# Side-chain swaps in a minibinder against the TcpA MPN domain

The target is the MPN domain of the NAD(+) hydrolase TcpA from Theionarchaea archaeon.

Target sequence: VSISYLALEQIFNDTIGAGEIKVAGLLVGHPVNGGVHIARTIPTSRGTVTYVRISAEEISRAVEELNPGEKIVGWYHSRPGQGVFFSQDDIETHEKCLDFNPYFQALVIDPHQAKYGTPMADCVRFYTVR

Starting minibinder: MSKELAYMLKAYYLQKAAYIYDYFNVKPSPKLEEIYLKYRKKVRDKSKEYEKKGLWDDEESVKEFEKFLKESLEELIEELKEEISK

A model of the two together, with the target as the first chain:
């Protein structure tokens, strides 16, 4: 998996701008040899301090509005001030998305870690099964 | 059937179609992408028709929509096979 600086910047701005509210969005890119490249994002959902999800309607509309050559390749969500980890709910959500797309990536971000000198790349984590 | 089920089916078939090139072990080309985008437009137009007519609340209409999605994906597969074999 590779991710562009533009996509990271979009995720960071979307998530820091929501304060303590969890937000979610879609990762847009294309398959590459053995994985995916993430080129940009589509912000979708604002949740609560404890919960966020992306609806099937949001996913289907996003797919229909992609530019030529673009694919939905994953999703992201924020954990403001909570660190980067995947809860059981996150895992279950991701596994449902894998039923739609086996190349689907899951990314978690805690944008507040940047204020402690953490490099932006370390404020994000991709889900790995093993 | 619910509106949520219809959108789940739509997302499922659109995503399967978006990755069809991996199934055929080919790289995208302008012509292959054109064929895919025609399929995507067909699904979008049908979905908009169902939305305008309020059909998502009718269980039989959602079943017909699912059949449409499946048949349309099969048509996409056949058109891609023809293009790849050239």
């Amino acid at each position: 998996v590779s991710i562009s600086y533009l996509a990271l910047e979009q995720i960071f701005n979307d998530t820091i701008g929501a304060g303590e509210i969890k937000v979610a969005g879609l990762l847009v890119g294309h398959p590459v040899n053995g994985g995916v490249h993430i080129a940009r994002t589509i912000p979708t959902s604002r949740g609560t301090v404890t919960y966020v999800r992306i609806s099937a309607e949001e996913i289907s509309r996003a797919v229909e509005e992609l530019n030529p050559g673009e694919k939905i390749v994953g999703w992201y969500h924020s954990r403001p001030g909570q660190g980067v980890f995947f809860s059981q709910d996150d895992i279950e959500t991701h596994e449902k998305c894998l039923d739609f797309n086996p190349y689907f990536q899951a990314l978690v971000i805690d944008p507040h870690q940047a204020k402690y000198g953490t490099p932006m790349a370390d404020c994000v984590r991709f889900y790995t099964v093993r | 059937m619910s509106k949520e089920l219809a959108y789940m089916l739509k997302a499922y078939y659109l995503q399967k179609a978006a990755y069809i090139y991996d199934y055929f072990n080919v790289k995208p080309s302008p012509k292959l992408e054109e064929i895919y985008l025609k399929y995507r437009k067909k699904v979008r137009d049908k979905s908009k028709e169902y939305e305008k007519k309020g059909l998502w609340d009718d269980e039989e209409s959602v079943k017909e929509f699912e059949k449409f999605l499946k048949e349309s994906l099969e048509e996409l597969i056949e058109e891609l096979k023809e293009e790849i074999s050239k």

All structures and binding effects here are computed, not measured, and may be mistaken.

Step 1. Tyr7His alters a residue in the binder's first helix that rests against target Ala56 and Glu57. The variant is a poorer predicted binder and is set aside. No reliable pose emerges, but histidine's smaller, more polar ring may cover this target helix less well.

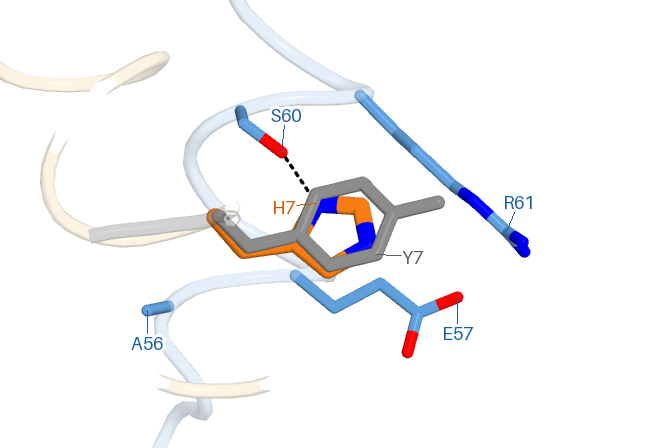
Tyr7His near target Ala56, Glu57 and Ser60, with the old side chain gray, the new one orange and target residues blue. In every panel, a dashed line is a polar contact in that particular model; the discussion ignores those that don't recur across predictions.

Step 2. Tyr7Gln replaces the same ring over target Ala56 and Glu57 with a flexible amide. This gives a poorer predicted binder, so tyrosine stays. The complex cannot be modelled with confidence; the loss of a broad, flat packing surface is a plausible cause.

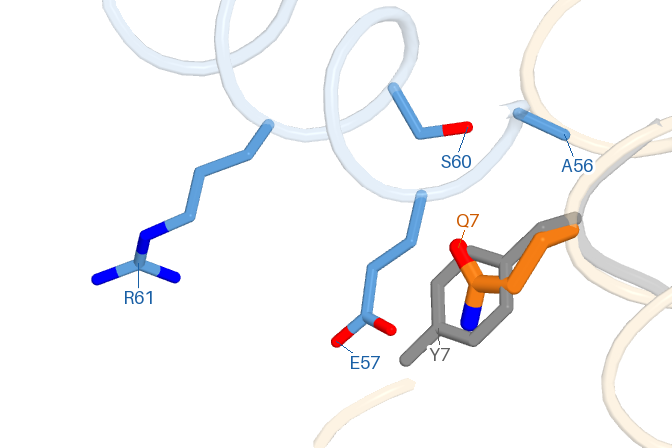
Tyr7Gln beside target Ala56, Glu57 and Ser60.

Step 3. Gln15Asn shortens a first-helix side chain that touches target Ile72 and Phe100. The result, a poorer predicted binder, is dropped. Its placement is uncertain, though an amide held one carbon closer to the helix may fall short of the target.

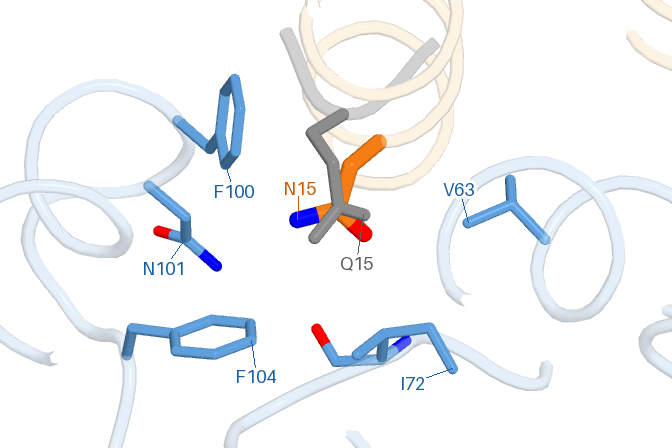
Gln15Asn among target Val63, Ile72 and Phe100.

Step 4. Met1Ser changes the binder's N-terminal residue, which has no lasting contact with the target. A better predicted binder results and becomes the working design. Serine makes no steady contact either, so the interface does not explain the gain.

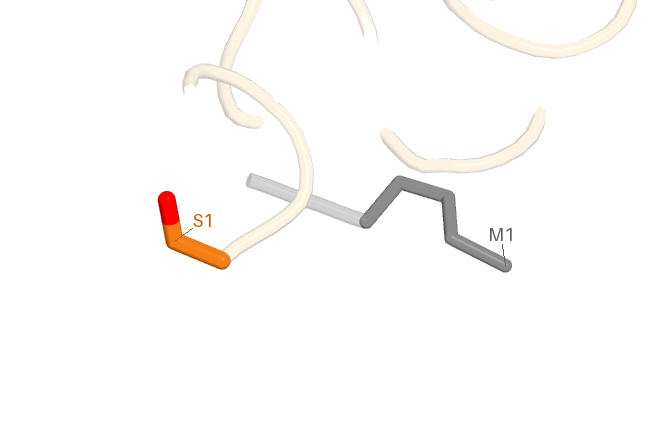
Met1Ser, with the old binder laid onto the new pose and no target residue near enough to draw.

Step 5. Tyr7His, now in the presence of Ser1, replaces the ring lying on target Ala56 and Glu57. It is a poorer predicted binder than the working design and is not kept. Histidine retains both contacts and hydrogen-bonds to target Ser60. Binder Gln15 trades packing on target Phe100 for a bond to the Ile72 backbone, and binder Glu33 loses its bond to target Gly69. The new bonds apparently cannot make up for tyrosine's larger ring.

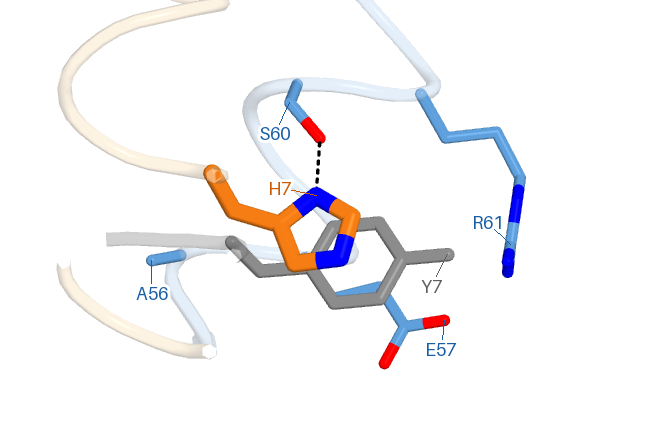
Tyr7His with target Ala56, Glu57, Ser60 and Arg61.

Step 6. Lys48Arg exchanges one positive side chain for another at a second-helix site with no steady target contact. Predicted binding is essentially unchanged, and lysine remains. Arginine also finds no regular partner, which probably accounts for the indifference.

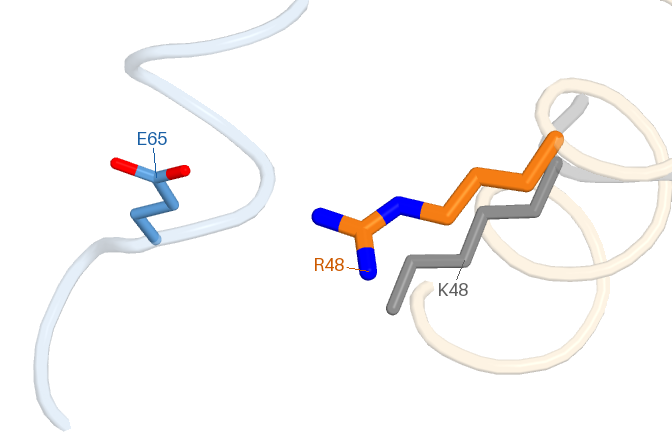
Lys48Arg with target Glu65.

Step 7. Tyr19Phe removes a hydroxyl from the first helix, where tyrosine lies against target Pro31, Lys71 and Asn101 and hydrogen-bonds to Asn101 and the Ile72 backbone. The variant is a better predicted binder and is carried forward. Phenylalanine gives up both bonds but contacts target Pro31, Lys71, Asn101 and Tyr103, while binder Ala11 loses touch with target Ile59. The ring seems to be what this site rewards, perhaps because a hydroxyl's bonds do little more than repay the cost of shedding water.

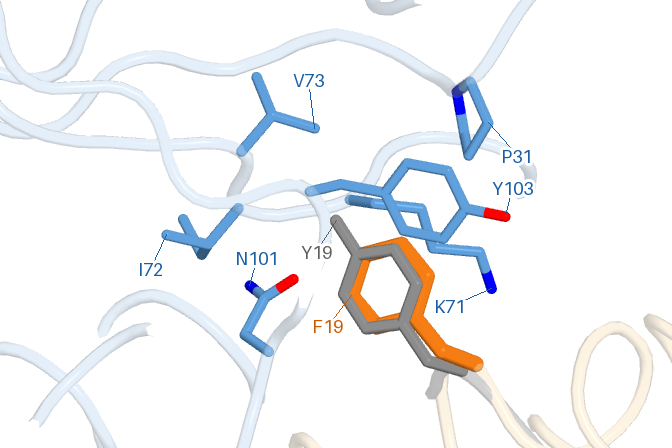
Tyr19Phe among target Pro31, Lys71, Ile72, Asn101 and Tyr103.

Step 8. Arg40Val replaces a second-helix arginine that leans on target Glu64 and hydrogen-bonds to the backbone of Val63 and Leu66. It yields a far poorer predicted binder, and arginine is retained. No dependable pose is found. Valine has neither the reach nor the side-chain donors to engage carbonyls at the end of the target helix, which likely explains the drop.

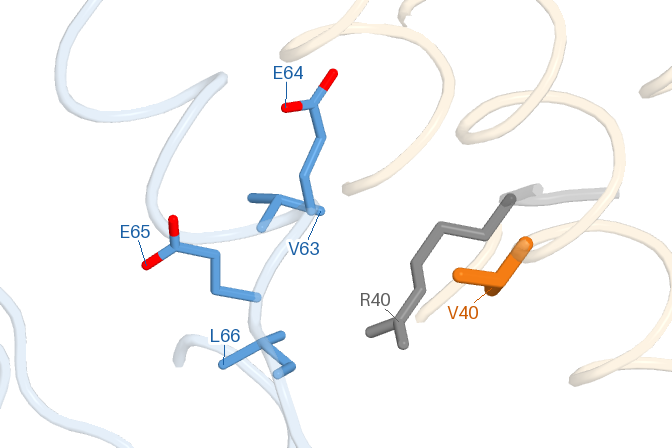
Arg40Val beside target Val63, Glu64 and Leu66.

Step 9. Asp22Trp puts an indole in place of a first-helix carboxylate that touches and hydrogen-bonds to target Tyr103. This is a much poorer predicted binder and is discarded. With no trustworthy pose the cause is conjecture, but tryptophan removes a hydrogen-bond acceptor and may crowd the target loop.

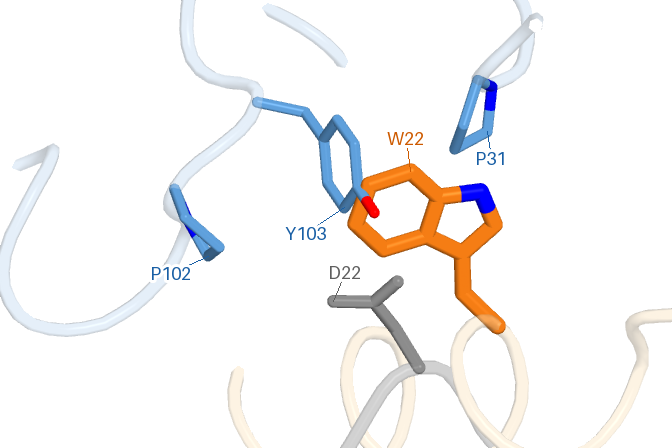
Asp22Trp, laid onto the earlier design's pose, near target Pro31, Pro102 and Tyr103.

Step 10. Gln15Glu turns an amide that contacts target Phe100 into an acid of similar size. A far poorer predicted binder follows, so glutamine stays. The binding geometry is unresolved. Glutamate's side chain cannot donate a hydrogen bond, and its charge is probably costly to bury beside nonpolar residues.

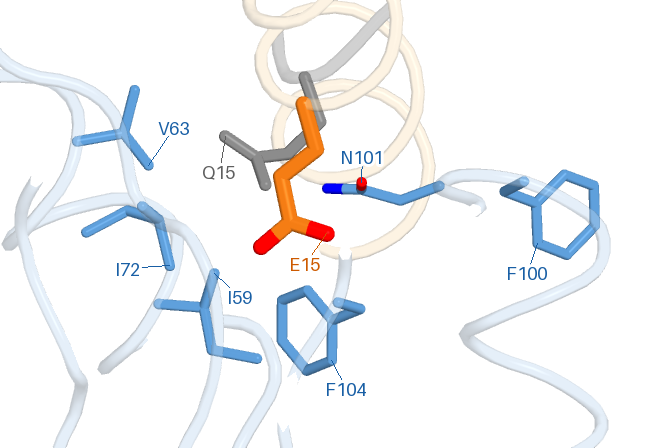
Gln15Glu among target Ile59, Val63, Ile72 and Phe100.

Step 11. Phe19Val shrinks the side chain nestled among target Pro31, Lys71, Asn101 and Tyr103. The swap makes a poorer predicted binder and is left behind. Valine reaches only Lys71, and the pose shifts. Despite new contacts with target Ser60, binder Asp22 and Glu33 lose their hydrogen bonds. A small branched group seems unable to fill the space between these target loops.

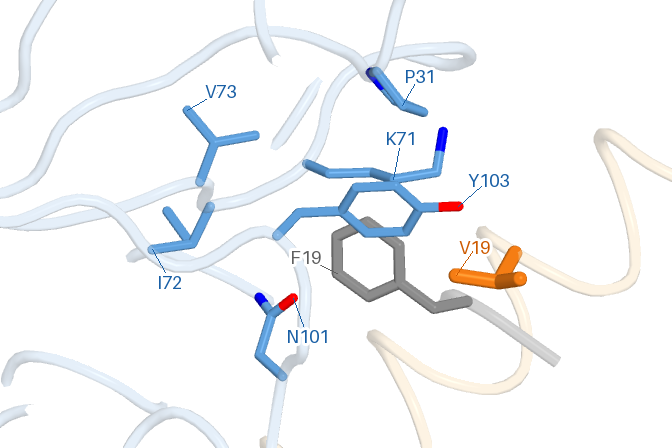
Phe19Val with target Pro31, Lys71, Asn101 and Tyr103.

Step 12. Tyr36Ala removes a second-helix ring that only grazes target Val63 and Lys71. The variant is a far poorer predicted binder, and the working design stands. Alanine has no steady target contact, and among other rearrangements binder Asp22 and Glu33 lose their bonds to target Tyr103 and Gly69. Tyrosine may act as a brace that positions other interface residues.

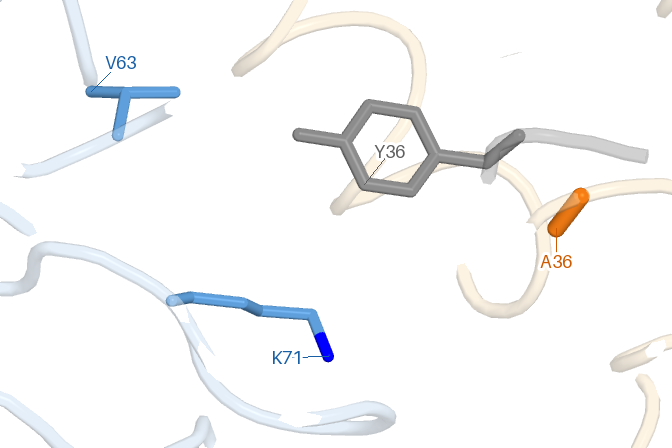
Tyr36Ala near target Val63 and Lys71.

Step 13. Leu37Phe enlarges a second-helix residue that sits against target Pro68. The outcome is a much poorer predicted binder, so leucine is kept. Phenylalanine still meets Pro68, and binder Gln15 and Arg40 gain contacts, but binder Asp22 and Glu33 part from target Tyr103 and Gly69. The extra bulk may disturb how the helices sit.

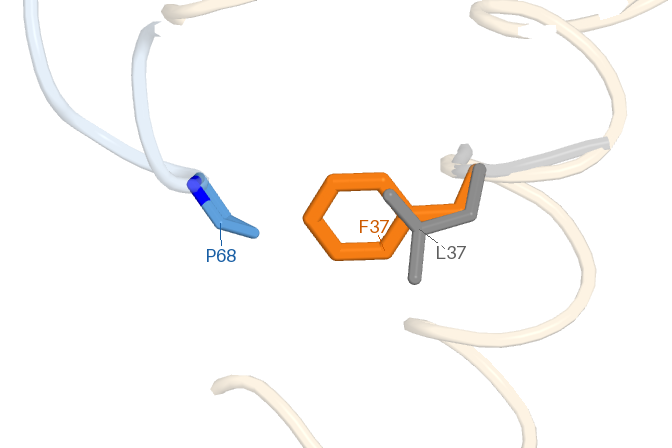
Leu37Phe at target Pro68, with the old binder laid onto the new pose.

Step 14. Glu33Trp replaces a second-helix acid that forms a salt bridge with target Lys71 and hydrogen-bonds to the Gly69 backbone. This is a better predicted binder and becomes the working design. Tryptophan lies against target Asn67 and Pro68, and the pose shifts. Binder Glu4 now bonds to the target Ala56 backbone and binder Met8 reaches target Phe100, while losses include the bond from binder Asp22 to target Tyr103. Aromatic faces pair well with proline, and that packing plausibly outweighs polar contacts for which water competes.

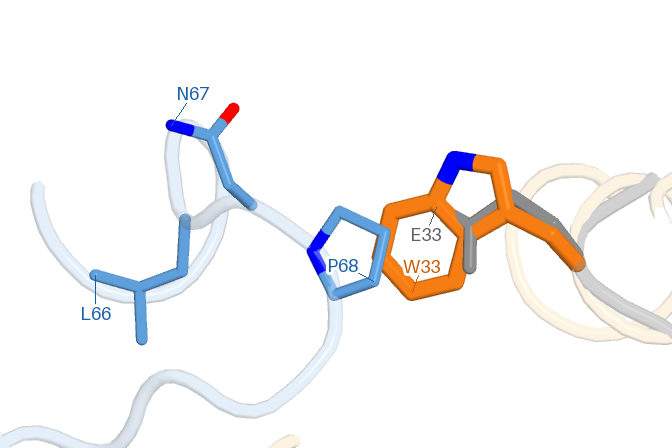
Glu33Trp by target Leu66, Asn67 and Pro68, with the old binder laid onto the new pose.

Step 15. Tyr12Phe takes the hydroxyl off a first-helix ring in contact with target Phe100. It produces a far poorer predicted binder and is not adopted. The ring contact survives, although binder Arg40 loses its bond to the target Val63 backbone. The local contacts do not explain so large an effect.

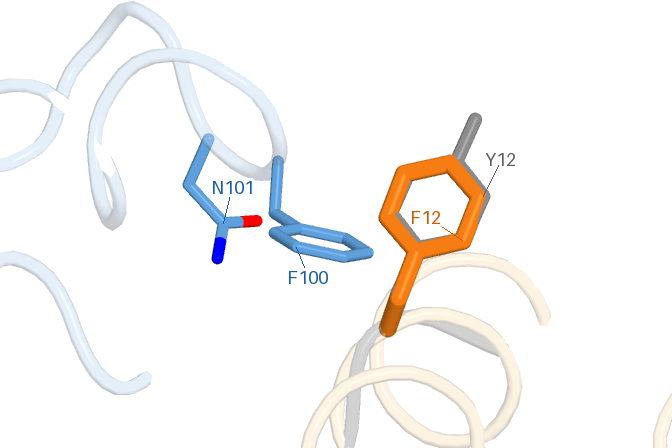
Tyr12Phe beside target Phe100 and Asn101.

Step 16. Trp33Val substitutes a small branched group for the indole covering target Asn67 and Pro68. The variant is a much poorer predicted binder, so tryptophan remains. Valine touches only Pro68, and losses elsewhere include the bond from binder Glu4 to target Ala56. This loop appears to favor a broad surface over nonpolar character alone.

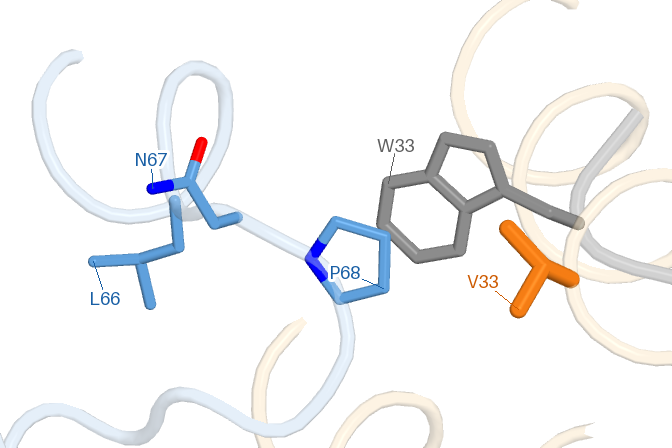
Trp33Val near target Asn67 and Pro68.

Step 17. Tyr12Gln exchanges the ring against target Phe100 for an amide. A far poorer predicted binder results, and tyrosine stays. Glutamine still touches Phe100 and adds a bond to the target Asp99 backbone, but binder Gln15 moves from target Lys71 and Ile72 to Phe100. Taken with step 15, this suggests that position 12 needs ring and hydroxyl together.

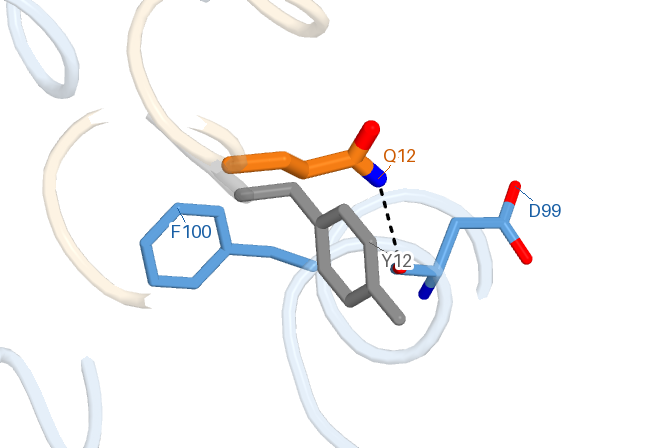
Tyr12Gln with target Asp99 and Phe100.

Step 18. Phe19Tyr returns the hydroxyl to a ring now touching target Pro31, Lys71 and Tyr103. The variant is a comparable predicted binder, and the working design keeps phenylalanine. Tyrosine contacts only Pro31 and Lys71, while binder Ala11 and Gln15 pick up target Phe100. Phenylalanine's advantage in step 7 therefore seems to depend on the surrounding sequence and pose.

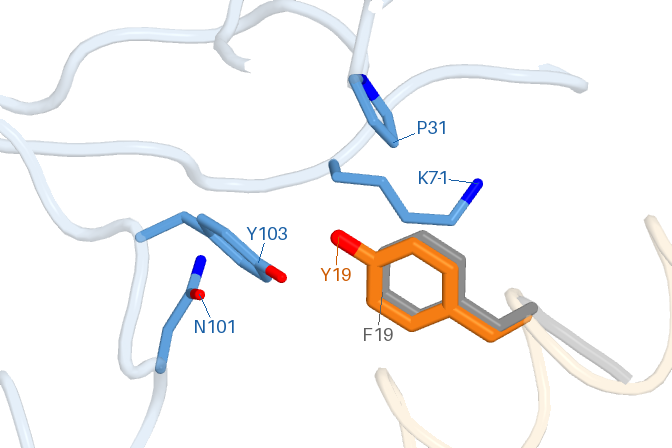
Phe19Tyr among target Pro31, Lys71, Asn101 and Tyr103.

The best design overall comes from step 14 and combines Met1Ser, Tyr19Phe and Glu33Trp. It is a far better predicted binder than the starting design, and its interface is modelled with confidence.

Final minibinder: SSKELAYMLKAYYLQKAAFIYDYFNVKPSPKLWEIYLKYRKKVRDKSKEYEKKGLWDDEESVKEFEKFLKESLEELIEELKEEISK

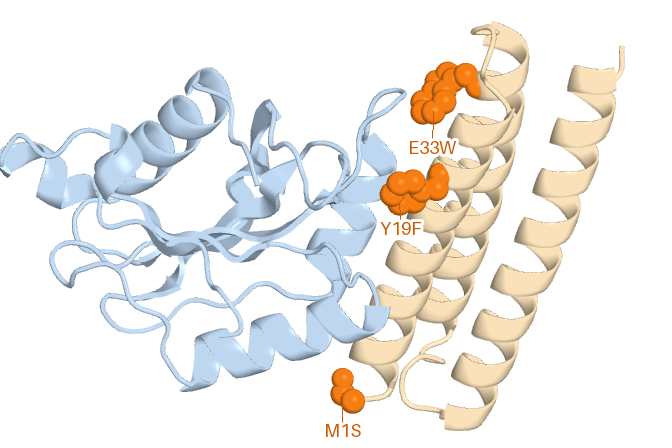
The final complex, with the target pale blue, the binder pale orange and the side chains changed by Met1Ser, Tyr19Phe and Glu33Trp as orange spheres.

Against this target, the predictions favor broad aromatic side chains at several binder positions: Tyr7 over target Ala56 and Glu57, Tyr12 against target Phe100, phenylalanine or tyrosine at 19 by target Pro31 and Lys71, and Trp33 on target Asn67 and Pro68. They also favor donors long enough to reach the target backbone. Binder Gln15 offers a neutral amide to target Ile72, and binder Arg40 bonds to target Val63, Glu64 and Leu66. In the final model, salt bridges from binder Lys10 and Asp22 to target Glu64 and Lys71, respectively, accompany these contacts.

The predictions disfavor smaller side chains at the aromatic sites or at position 40, a shorter or acidic residue at 15, loss of the hydroxyl at 12, and added bulk at 22 or 37. They also favor keeping binder Tyr36, however little of the target it touches.